# Antibody Fv variants against sulfurtransferase TusA

Target, sulfurtransferase TusA: MSVTPNQTLDARNMSCPMPVLKTKKAMKGMEIGHVLEIIATDPGSMKDMASFCRTTGQELISSEEKSDKTYRFLIKKNK

Starting Fv, numbered sequentially along each chain: VH: QVQLQESGPGLVKPSETLSLTCTVSGGSISNSNRSWIRQPPGKGLEWIGYIFGGGGTNYNPSLRSRVTISVDTSKNQFSLKLSSVTAADTAVYYCARGLRGGGSIGGFFAIWGQGTMVTVSS VL: DIQMTQSPSSLSASVGDRVTITCQASQDDGGILNWYQQKPGKAPKLLIYDASNLQTGVPSRFSGSGSGTDFTFTISSLQPEDIATYYCQQIDVDSVTFGLGTKVDIK

Predicted structure:
Amino acid sequence: MSVTPNQTLDARNMSCPMPVLKTKKAMKGMEIGHVLEIIATDPGSMKDMASFCRTTGQELISSEEKSDKTYRFLIKKNK
Amino acid sequence: QVQLQESGPGLVKPSETLSLTCTVSGGSISNSNRSWIRQPPGKGLEWIGYIFGGGGTNYNPSLRSRVTISVDTSKNQFSLKLSSVTAADTAVYYCARGLRGGGSIGGFFAIWGQGTMVTVSS
Amino acid sequence: DIQMTQSPSSLSASVGDRVTITCQASQDDGGILNWYQQKPGKAPKLLIYDASNLQTGVPSRFSGSGSGTDFTFTISSLQPEDIATYYCQQIDVDSVTFGLGTKVDIK
Repeated sequence: MSVTPNQTLDARNMSCPMPVLKTKKAMKGMEIGHVLEIIATDPGSMKDMASFCRTTGQELISSEEKSDKTYRFLIKKNK
Repeated sequence: QVQLQESGPGLVKPSETLSLTCTVSGGSISNSNRSWIRQPPGKGLEWIGYIFGGGGTNYNPSLRSRVTISVDTSKNQFSLKLSSVTAADTAVYYCARGLRGGGSIGGFFAIWGQGTMVTVSS
Repeated sequence: DIQMTQSPSSLSASVGDRVTITCQASQDDGGILNWYQQKPGKAPKLLIYDASNLQTGVPSRFSGSGSGTDFTFTISSLQPEDIATYYCQQIDVDSVTFGLGTKVDIK
């Protein structure tokens, strides 16, 4: 069963580095343990979100390309 | 290697529209942000706006009502239109872009054109 | 709406001196902080990105540090070719803001 996000962020119709910047900003205001959902359209977001999570210590729960060519990420705030 | 060159009229009359084109060579403008920045003579830098690879725009709030940034991918160009100009819009105008689309948050304004002077005078 | 306070507005130093420039944001909203060098008649050149990362091809005497609202740019040993105006810049999803600049001269 899927994880239910605590907050959803719309990052469609923008490109690198804006989806990651929006994610960084949204996560700054979130509680540790909460899950952020991000929806993006830039295919480069797959690499960007993985790198963001690795360098900041956040948990990338899922990263998937949808049939409508959007990209959906679930990120848990660990720090 | 990627290069940017601004072009357009150097003199614009008050109340008219300033129109500039940035031509990109040595690489594609796809998958990168594309930006305009200006600098009045003897003053600091002022961001005008940018257009994302997906077509969305973000403009400086102080200029937003007068600014349009657009892309022509067939000509590898992007453009600036600034309407209703006054003497306060006299500046050197720069185009700029990031190093690549996707993958790097640090390269946002890594590549700049040489700049073109635009004077607003009657 | 983020304001960038860059200090000092100008300075003069001798060749070999350590030069420090500061930049303070009015609030911390998670943006990217960059440093640029601009020589007269030239476009700005990116030196430091995301507070502390040295851009490719930039000499190691340039460095940056800081986080949150307080950022520092340092030239460890000033050289004659470093005469320029230096700008900080914050990039956020809603805005891009440049500091007013610091003019660096040699005594």

All structures and binding outcomes here are predictions, with no experimental measurements behind them.

## 1. Heavy-chain G56→R, light-chain D50→G

Carrying heavy-chain G56→R and light-chain D50→G, the binder was predicted to attach less firmly than the starting design, which remained the working design. G56 in CDR-H2 had made no consistent contact, and D50 in CDR-L2 had only grazed target K24. The variant could not be placed reliably on the target, and those sparse contacts did not explain why.

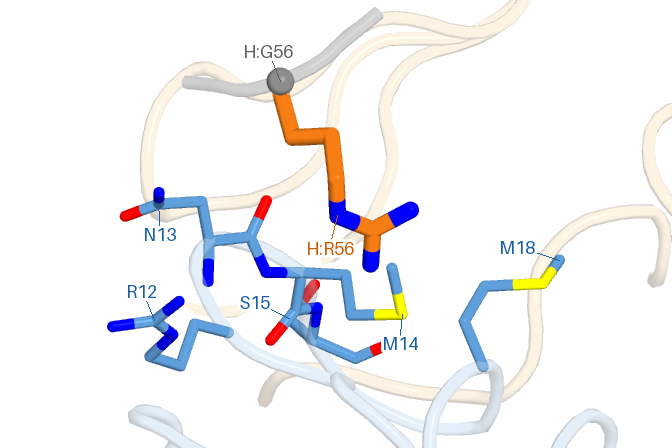
Heavy-chain G56→R overlaid on the earlier pose near target R12 to S15 and M18, with the old side chain gray, the new one orange and target residues blue. In every panel, a dashed line is a polar contact in that particular model; the text counts only contacts that most of the models share.

## 2. Heavy-chain F108→T, light-chain I32→L

The binder was changed by heavy-chain F108→T and light-chain I32→L, and predicted binding was impaired. F108 in CDR-H3 had rested against target P17 and M18, and I32 in CDR-L1 against target L21. Both nonpolar contact sites were altered at once and no dependable pose emerged, so neither mutation could be singled out. The pair was dropped.

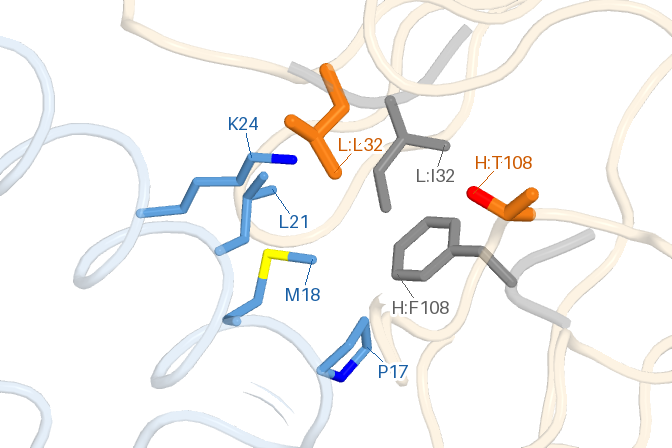
Light-chain I32→L and heavy-chain F108→T with target P17, M18, L21 and K24.

## 3. Heavy-chain Y50→T, light-chain D28→G and D50→S

For the variant with heavy-chain Y50→T and light-chain D28→G and D50→S, predicted affinity was lower than the working design's. The mutations removed an aromatic ring lying against target M18, a salt bridge to target K28 and a carboxylate near target K24. Any of these losses could have mattered, but the new pose was too uncertain to tell. None was kept.

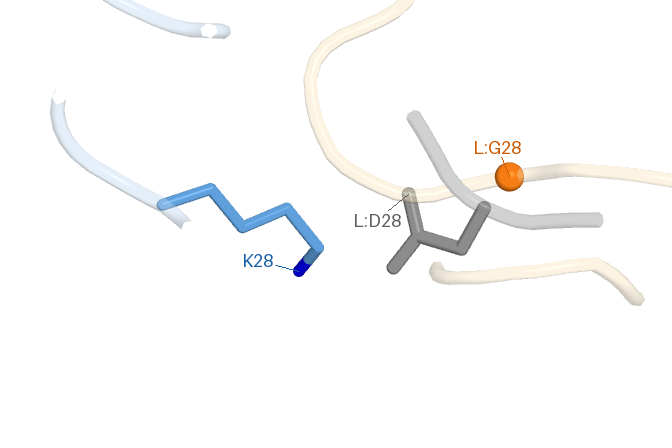
Light-chain D28→G overlaid on the earlier pose beside target K28.

## 4. Heavy-chain G53→A and G103→A

Next to the working design, the heavy-chain G53→A and G103→A variant was predicted to bind about equally well and was not adopted. Position 53 in CDR-H2 stayed in light contact with target S15. A103 in CDR-H3 brushed target D48, as the glycine had, and also C16. Both methyl groups apparently fitted without adding a substantial interaction.

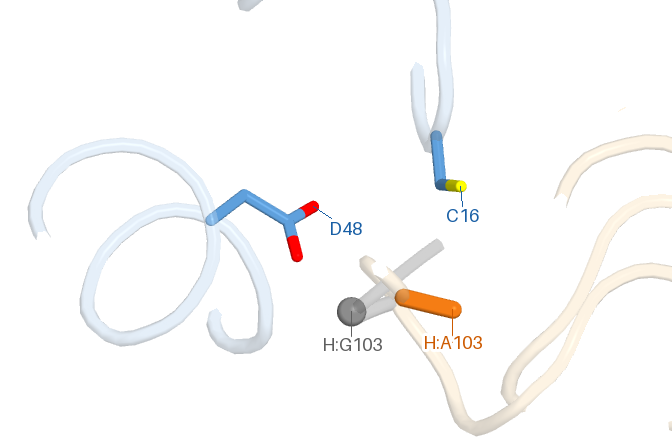
Heavy-chain G103→A with target C16 and D48.

## 5. Heavy-chain N58→Q, light-chain G30→D and D92→S

With heavy-chain N58→Q and light-chain G30→D and D92→S, predicted binding improved, and this variant became the working design. In CDR-L1, where glycine had made only glancing contacts, D30 lay against target K24 and K28 and formed a salt bridge with K28, which light-chain D28 gave up. In CDR-L3, S92 exchanged the aspartate's salt bridge to target K25 for slight contact with M18 and L21.

Heavy-chain Q58 just reached target M18, and light-chain I32 gained contact with target P17. Placing a carboxylate closer against the lysine-rich helix plausibly helped, although no mutation was tested alone.

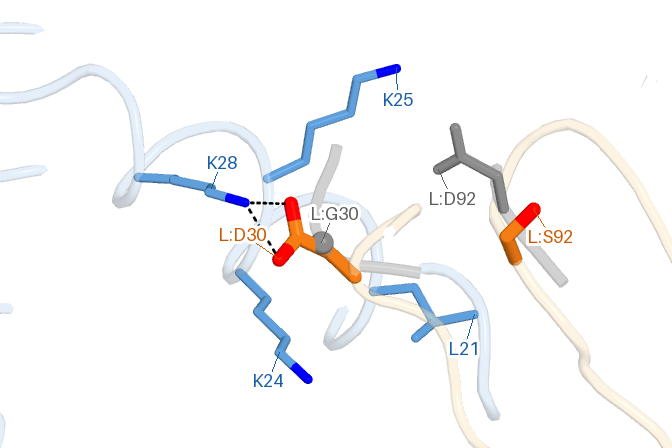
Light-chain G30→D and D92→S with target L21, K24, K25 and K28.

## 6. Heavy-chain G56→D and G106→R

Carrying heavy-chain G56→D and G106→R, the binder was expected to attach about as firmly as before. The glycines had skimmed target N13 and C16, respectively, and neither replacement found a lasting partner. Heavy-chain R100 lost its salt bridge to target D42 and contact with G44, while heavy-chain I105 left target V20. These losses were not reflected in the outcome, and the working design stood.

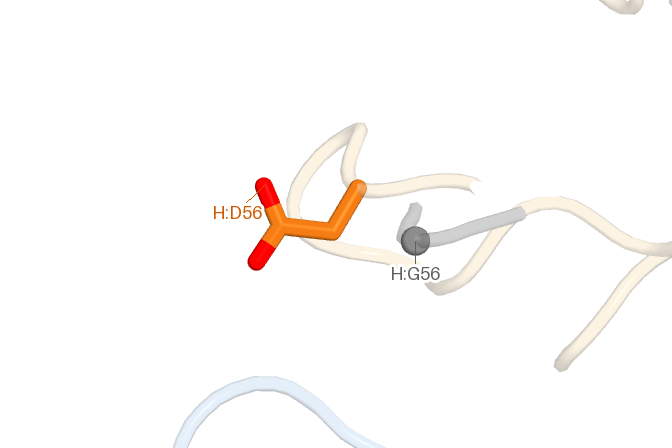
Heavy-chain G56→D, with no target residue close enough to be drawn.

## 7. Heavy-chain G102→E and S104→G

The binder was changed by heavy-chain G102→E and S104→G, which enhanced predicted binding, and both were carried forward. In CDR-H3, position 102 shifted from the edge of target K47 to light contact with S51 and R54. Whereas S104 had brushed only target D48, G104 also approached C16, P17 and V20. Light-chain D28 regained its salt bridge to target K28. The glycine may have let the loop settle closer, and the glutamate may have been attracted to target R54, though it formed no salt bridge.

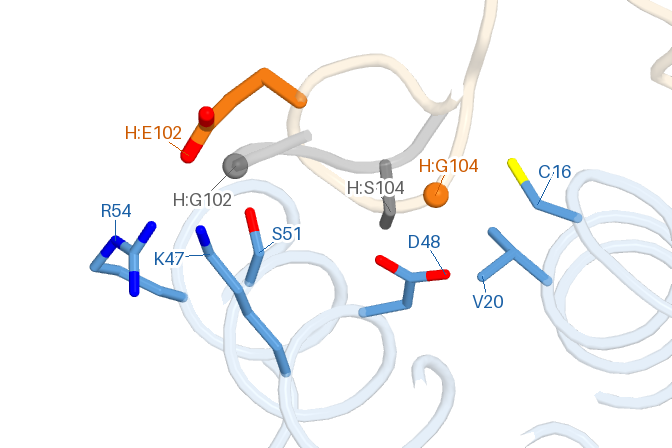
Heavy-chain S104→G and G102→E with target C16, V20, K47, D48, S51 and R54.

## 8. Heavy-chain Q58→D, light-chain I32→N

For heavy-chain Q58→D with light-chain I32→N, computed affinity was similar to that of the working design, which was retained. D58 lost the slight contact with target M18. I32 had sat against target P17 and L21, whereas polar N32 only grazed L21 and K24, and light-chain D30 drew away from K24. Heavy-chain I105 moved onto target P17 and L21, and light-chain I91 onto target M18, suggesting that other nonpolar side chains could compensate.

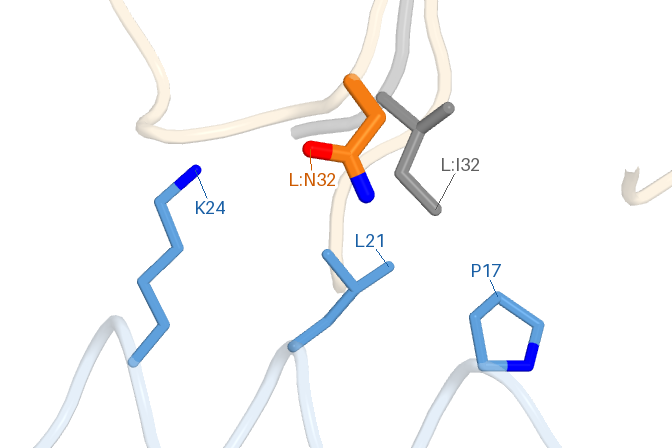
Light-chain I32→N with target P17, L21 and K24.

## 9. Heavy-chain F52→S and G104→N

Next to the working design, the heavy-chain F52→S and G104→N variant bound worse in the prediction and was discarded. The F52 ring in CDR-H2 had covered target M14, S15 and M18; serine offered only a hydrogen bond to the target N13 backbone. N104 lost the glycine's light contact with target P17 and V20, although heavy-chain I105 gained P17.

Heavy-chain R100 lost its contact with target C16 and salt bridge to D48, and the bridge between light-chain D28 and target K28 broke. Removing the ring and crowding CDR-H3 were both plausible causes.

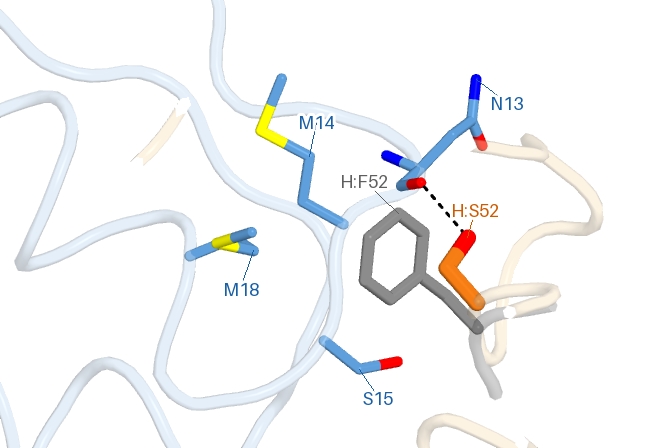
Heavy-chain F52→S with target N13, M14, S15 and M18.

## 10. Heavy-chain G101→S and F108→R

With heavy-chain G101→S and F108→R, predicted binding was essentially unchanged, as was the working design. S101 gained marginal contact with target C16 and D48, while R108 gave up the ring's contact with target P17. Heavy-chain G56 gained a backbone hydrogen bond to target N13, but heavy-chain G103 lost one to target S51. Light-chain D28 and D30 lost their respective links to target K28 and K24. The ring at 108 appeared dispensable in this background.

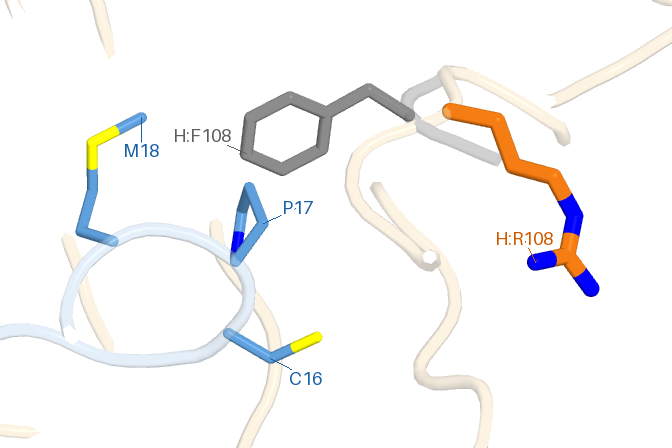
Heavy-chain F108→R with target C16, P17 and M18.

## 11. Heavy-chain N33→S and Q58→M

Carrying heavy-chain N33→S and Q58→M, the binder was predicted to hold the target with similar firmness, and neither mutation was kept. N33 in CDR-H1 had hydrogen-bonded to the target C16 backbone, whereas the shorter serine only brushed S15 and C16. M58 made fuller contact with target M18 than glutamine had. A nonpolar gain may have offset the polar loss.

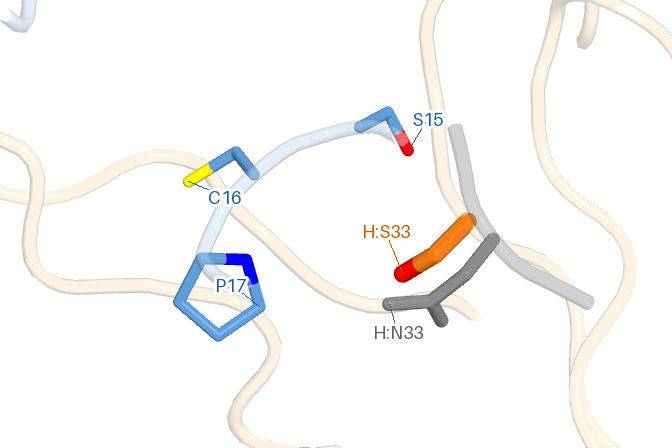
Heavy-chain N33→S with target S15, C16 and P17.

## 12. Heavy-chain G53→A and F108→A

The binder was changed by heavy-chain G53→A and F108→A, and the predicted result was enhanced binding, making this the working design. A53 still only grazed target S15, and A108 no longer reached target P17. Heavy-chain G103 lost its backbone hydrogen bond to target S51. At target K28, light-chain D28 lost its salt bridge and D30 its close packing. The contacts did not explain the gain. G53→A had also appeared in the neutral variant 4, but with a different partner and background, so credit remained unassigned.

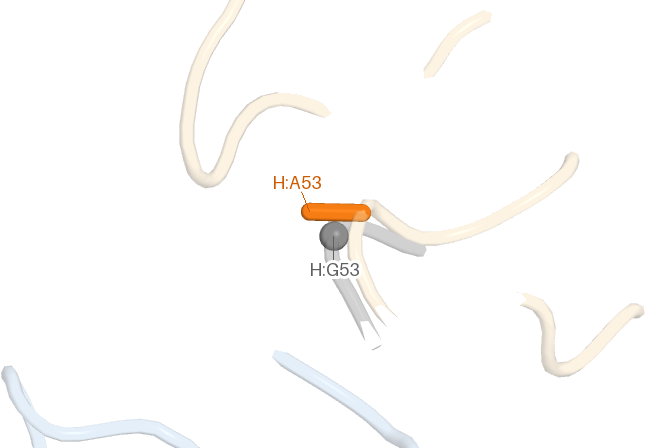
Heavy-chain G53→A, with no target residue near enough to be shown.

## 13. Heavy-chain R34→K and G103→D

For the heavy-chain R34→K and G103→D variant, predicted affinity was higher, and it replaced the working design. Position 34 in CDR-H1 made no persistent contact with either side chain. G103 had skimmed target V20, D48 and S51, whereas D103 formed a salt bridge with R54.

The heavy-chain E102 backbone gained hydrogen bonds to target S51 and R54, and heavy-chain R100 settled against target D48. Heavy-chain G104 lost a backbone hydrogen bond to target D48, and light-chain I32 left target P17 and L21. The new charge pair plausibly anchored CDR-H3, though an indirect effect of K34 could not be excluded.

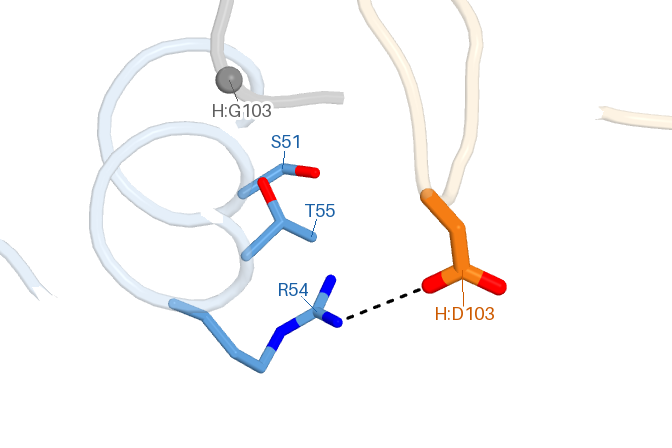
Heavy-chain G103→D with target S51, R54 and T55, the old binder overlaid on the new pose.

## 14. Heavy-chain G106→N and G107→E

Next to the working design, the heavy-chain G106→N and G107→E variant was predicted to bind far worse and was rejected. Both glycines had lain lightly against target C16 and P17. N106 brushed only C16, while E107 pressed against both, putting a charge on a largely nonpolar surface.

Heavy-chain N33 gained a hydrogen bond to target S15, heavy-chain I105 met target D48, and light-chain D30 met target K24. However, heavy-chain E102 lost its backbone bonds to target S51 and R54, and heavy-chain R100 its packing against target D48. Since position 106 had tolerated arginine in variant 6, E107 was the likelier cause.

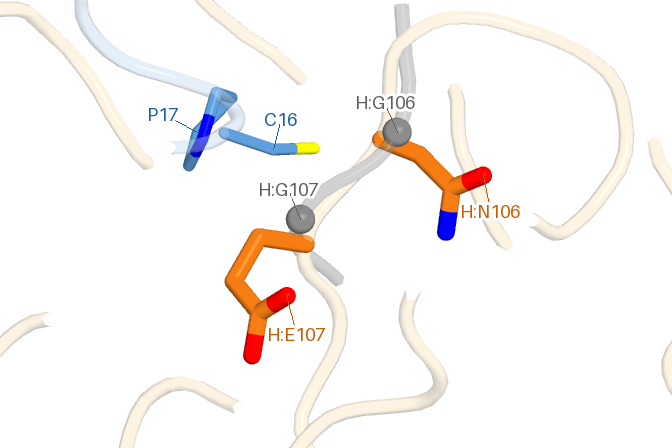
Heavy-chain G107→E and G106→N with target C16 and P17.

## 15. Heavy-chain S32→T and G107→V

With heavy-chain S32→T and G107→V, predicted binding was greatly weakened, and the working design stood. T32 in CDR-H1 grazed target S15 as serine had, while V107 kept slight contact with target C16 but not P17. Light-chain I32 returned to target P17 and L21, but heavy-chain E102 lost its backbone bonds to target S51 and R54, and heavy-chain D103 its salt bridge to R54. Charged and nonpolar replacements at 107 had now both accompanied large losses, suggesting that the loop needed glycine's small size or backbone freedom.

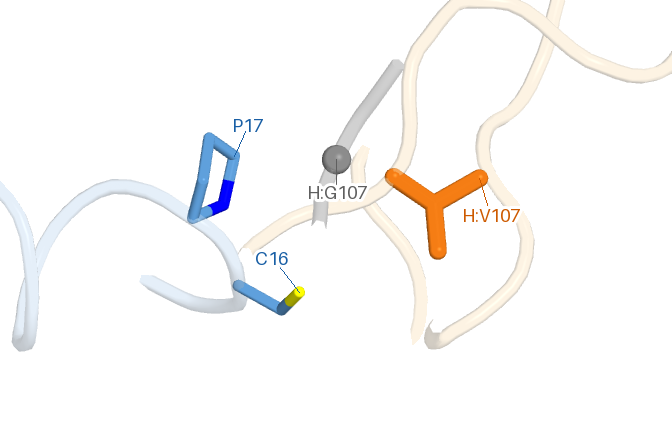
Heavy-chain G107→V with target C16 and P17.

## 16. Heavy-chain F52→Y and Q58→E

Carrying heavy-chain F52→Y and Q58→E, the binder was expected to attach far less firmly, and the pair was dropped. Y52 stayed against target S15 but lost M14 and M18, and E58 no longer reached M18. Heavy-chain E102 lost its backbone bond to target S51, and light-chain I32 replaced heavy-chain I105 at target L21. An acid at 58 had been tolerated in variant 8, so the tyrosine hydroxyl may have displaced the ring from the methionines.

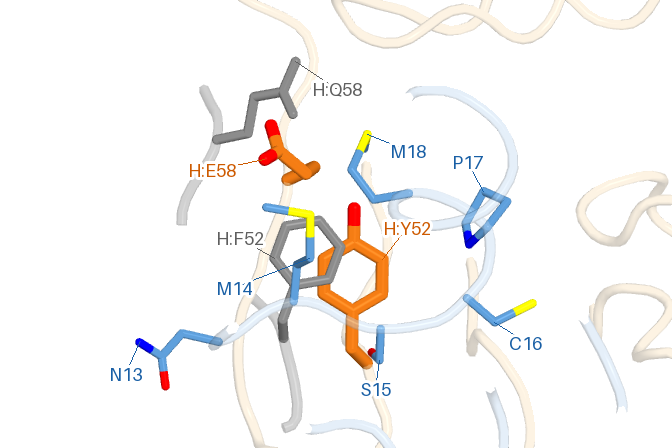
Heavy-chain F52→Y and Q58→E with target N13 through M18.

## 17. Heavy-chain Y50→D and F52→N

The binder was changed by heavy-chain Y50→D and F52→N, which severely impaired predicted binding, and neither was kept. Y50 had lightly touched target P17 and M18, and F52 had covered M14, S15 and M18. No trustworthy pose was obtained. Small polar side chains probably suited this methionine-rich surface poorly, consistent with the earlier replacements at both positions.

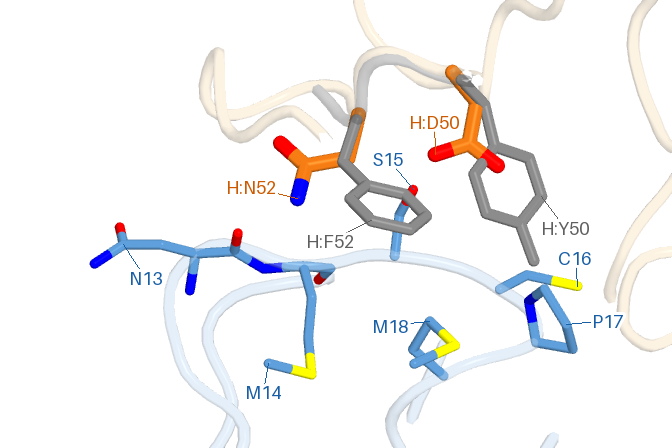
Heavy-chain F52→N and Y50→D overlaid on the earlier pose near target N13 through M18.

## The best design and what TusA favored

Variant 13 was the best overall, with a confidently modelled interface and far better predicted binding than the start. It carried heavy-chain R34→K, G53→A, N58→Q, G102→E, G103→D, S104→G and F108→A, and light-chain G30→D and D92→S.

Final sequence: VH: QVQLQESGPGLVKPSETLSLTCTVSGGSISNSNKSWIRQPPGKGLEWIGYIFAGGGTQYNPSLRSRVTISVDTSKNQFSLKLSSVTAADTAVYYCARGLRGEDGIGGAFAIWGQGTMVTVSS VL: DIQMTQSPSSLSASVGDRVTITCQASQDDDGILNWYQQKPGKAPKLLIYDASNLQTGVPSRFSGSGSGTDFTFTISSLQPEDIATYYCQQISVDSVTFGLGTKVDIK

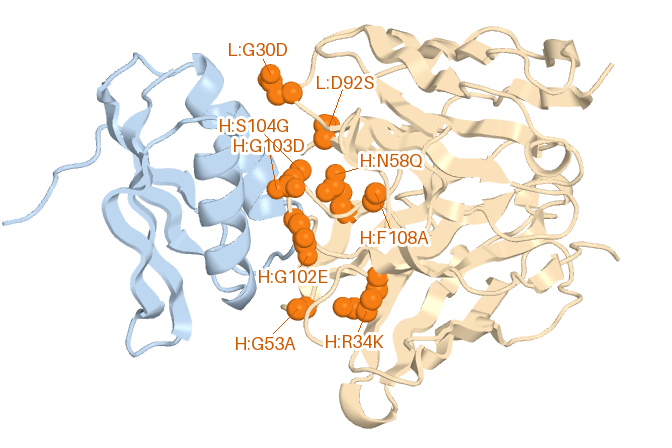
The final complex, with the target pale blue, the binder pale orange and side chains differing from the start as orange spheres.

The predictions favored nonpolar side chains at the center of the site: heavy-chain F52 over target M14, S15 and M18, heavy-chain I105 against target V20 and L21, and light-chain V93 against target M18, L21 and K22. Beside them, heavy-chain N33 hydrogen-bonded to the target C16 backbone.

Around that center they favored complementary charges. Light-chain D28 and D30 paired with target K28, and light-chain D29 and D94 with target K25, while the light-chain G31 backbone bonded to target K24. Heavy-chain R100 paired with target D42 and D48, and heavy-chain D103 with target R54, supported by backbone bonds from heavy-chain E102 to target S51 and R54.

Although every mutation was tested in combination, the predictions argued against replacing heavy-chain F52, even with tyrosine, against small polar residues at heavy-chain 50, and against giving up glycine at heavy-chain 107. More tentatively, they favored keeping glycine at heavy-chain 104 and aspartate at light-chain 50.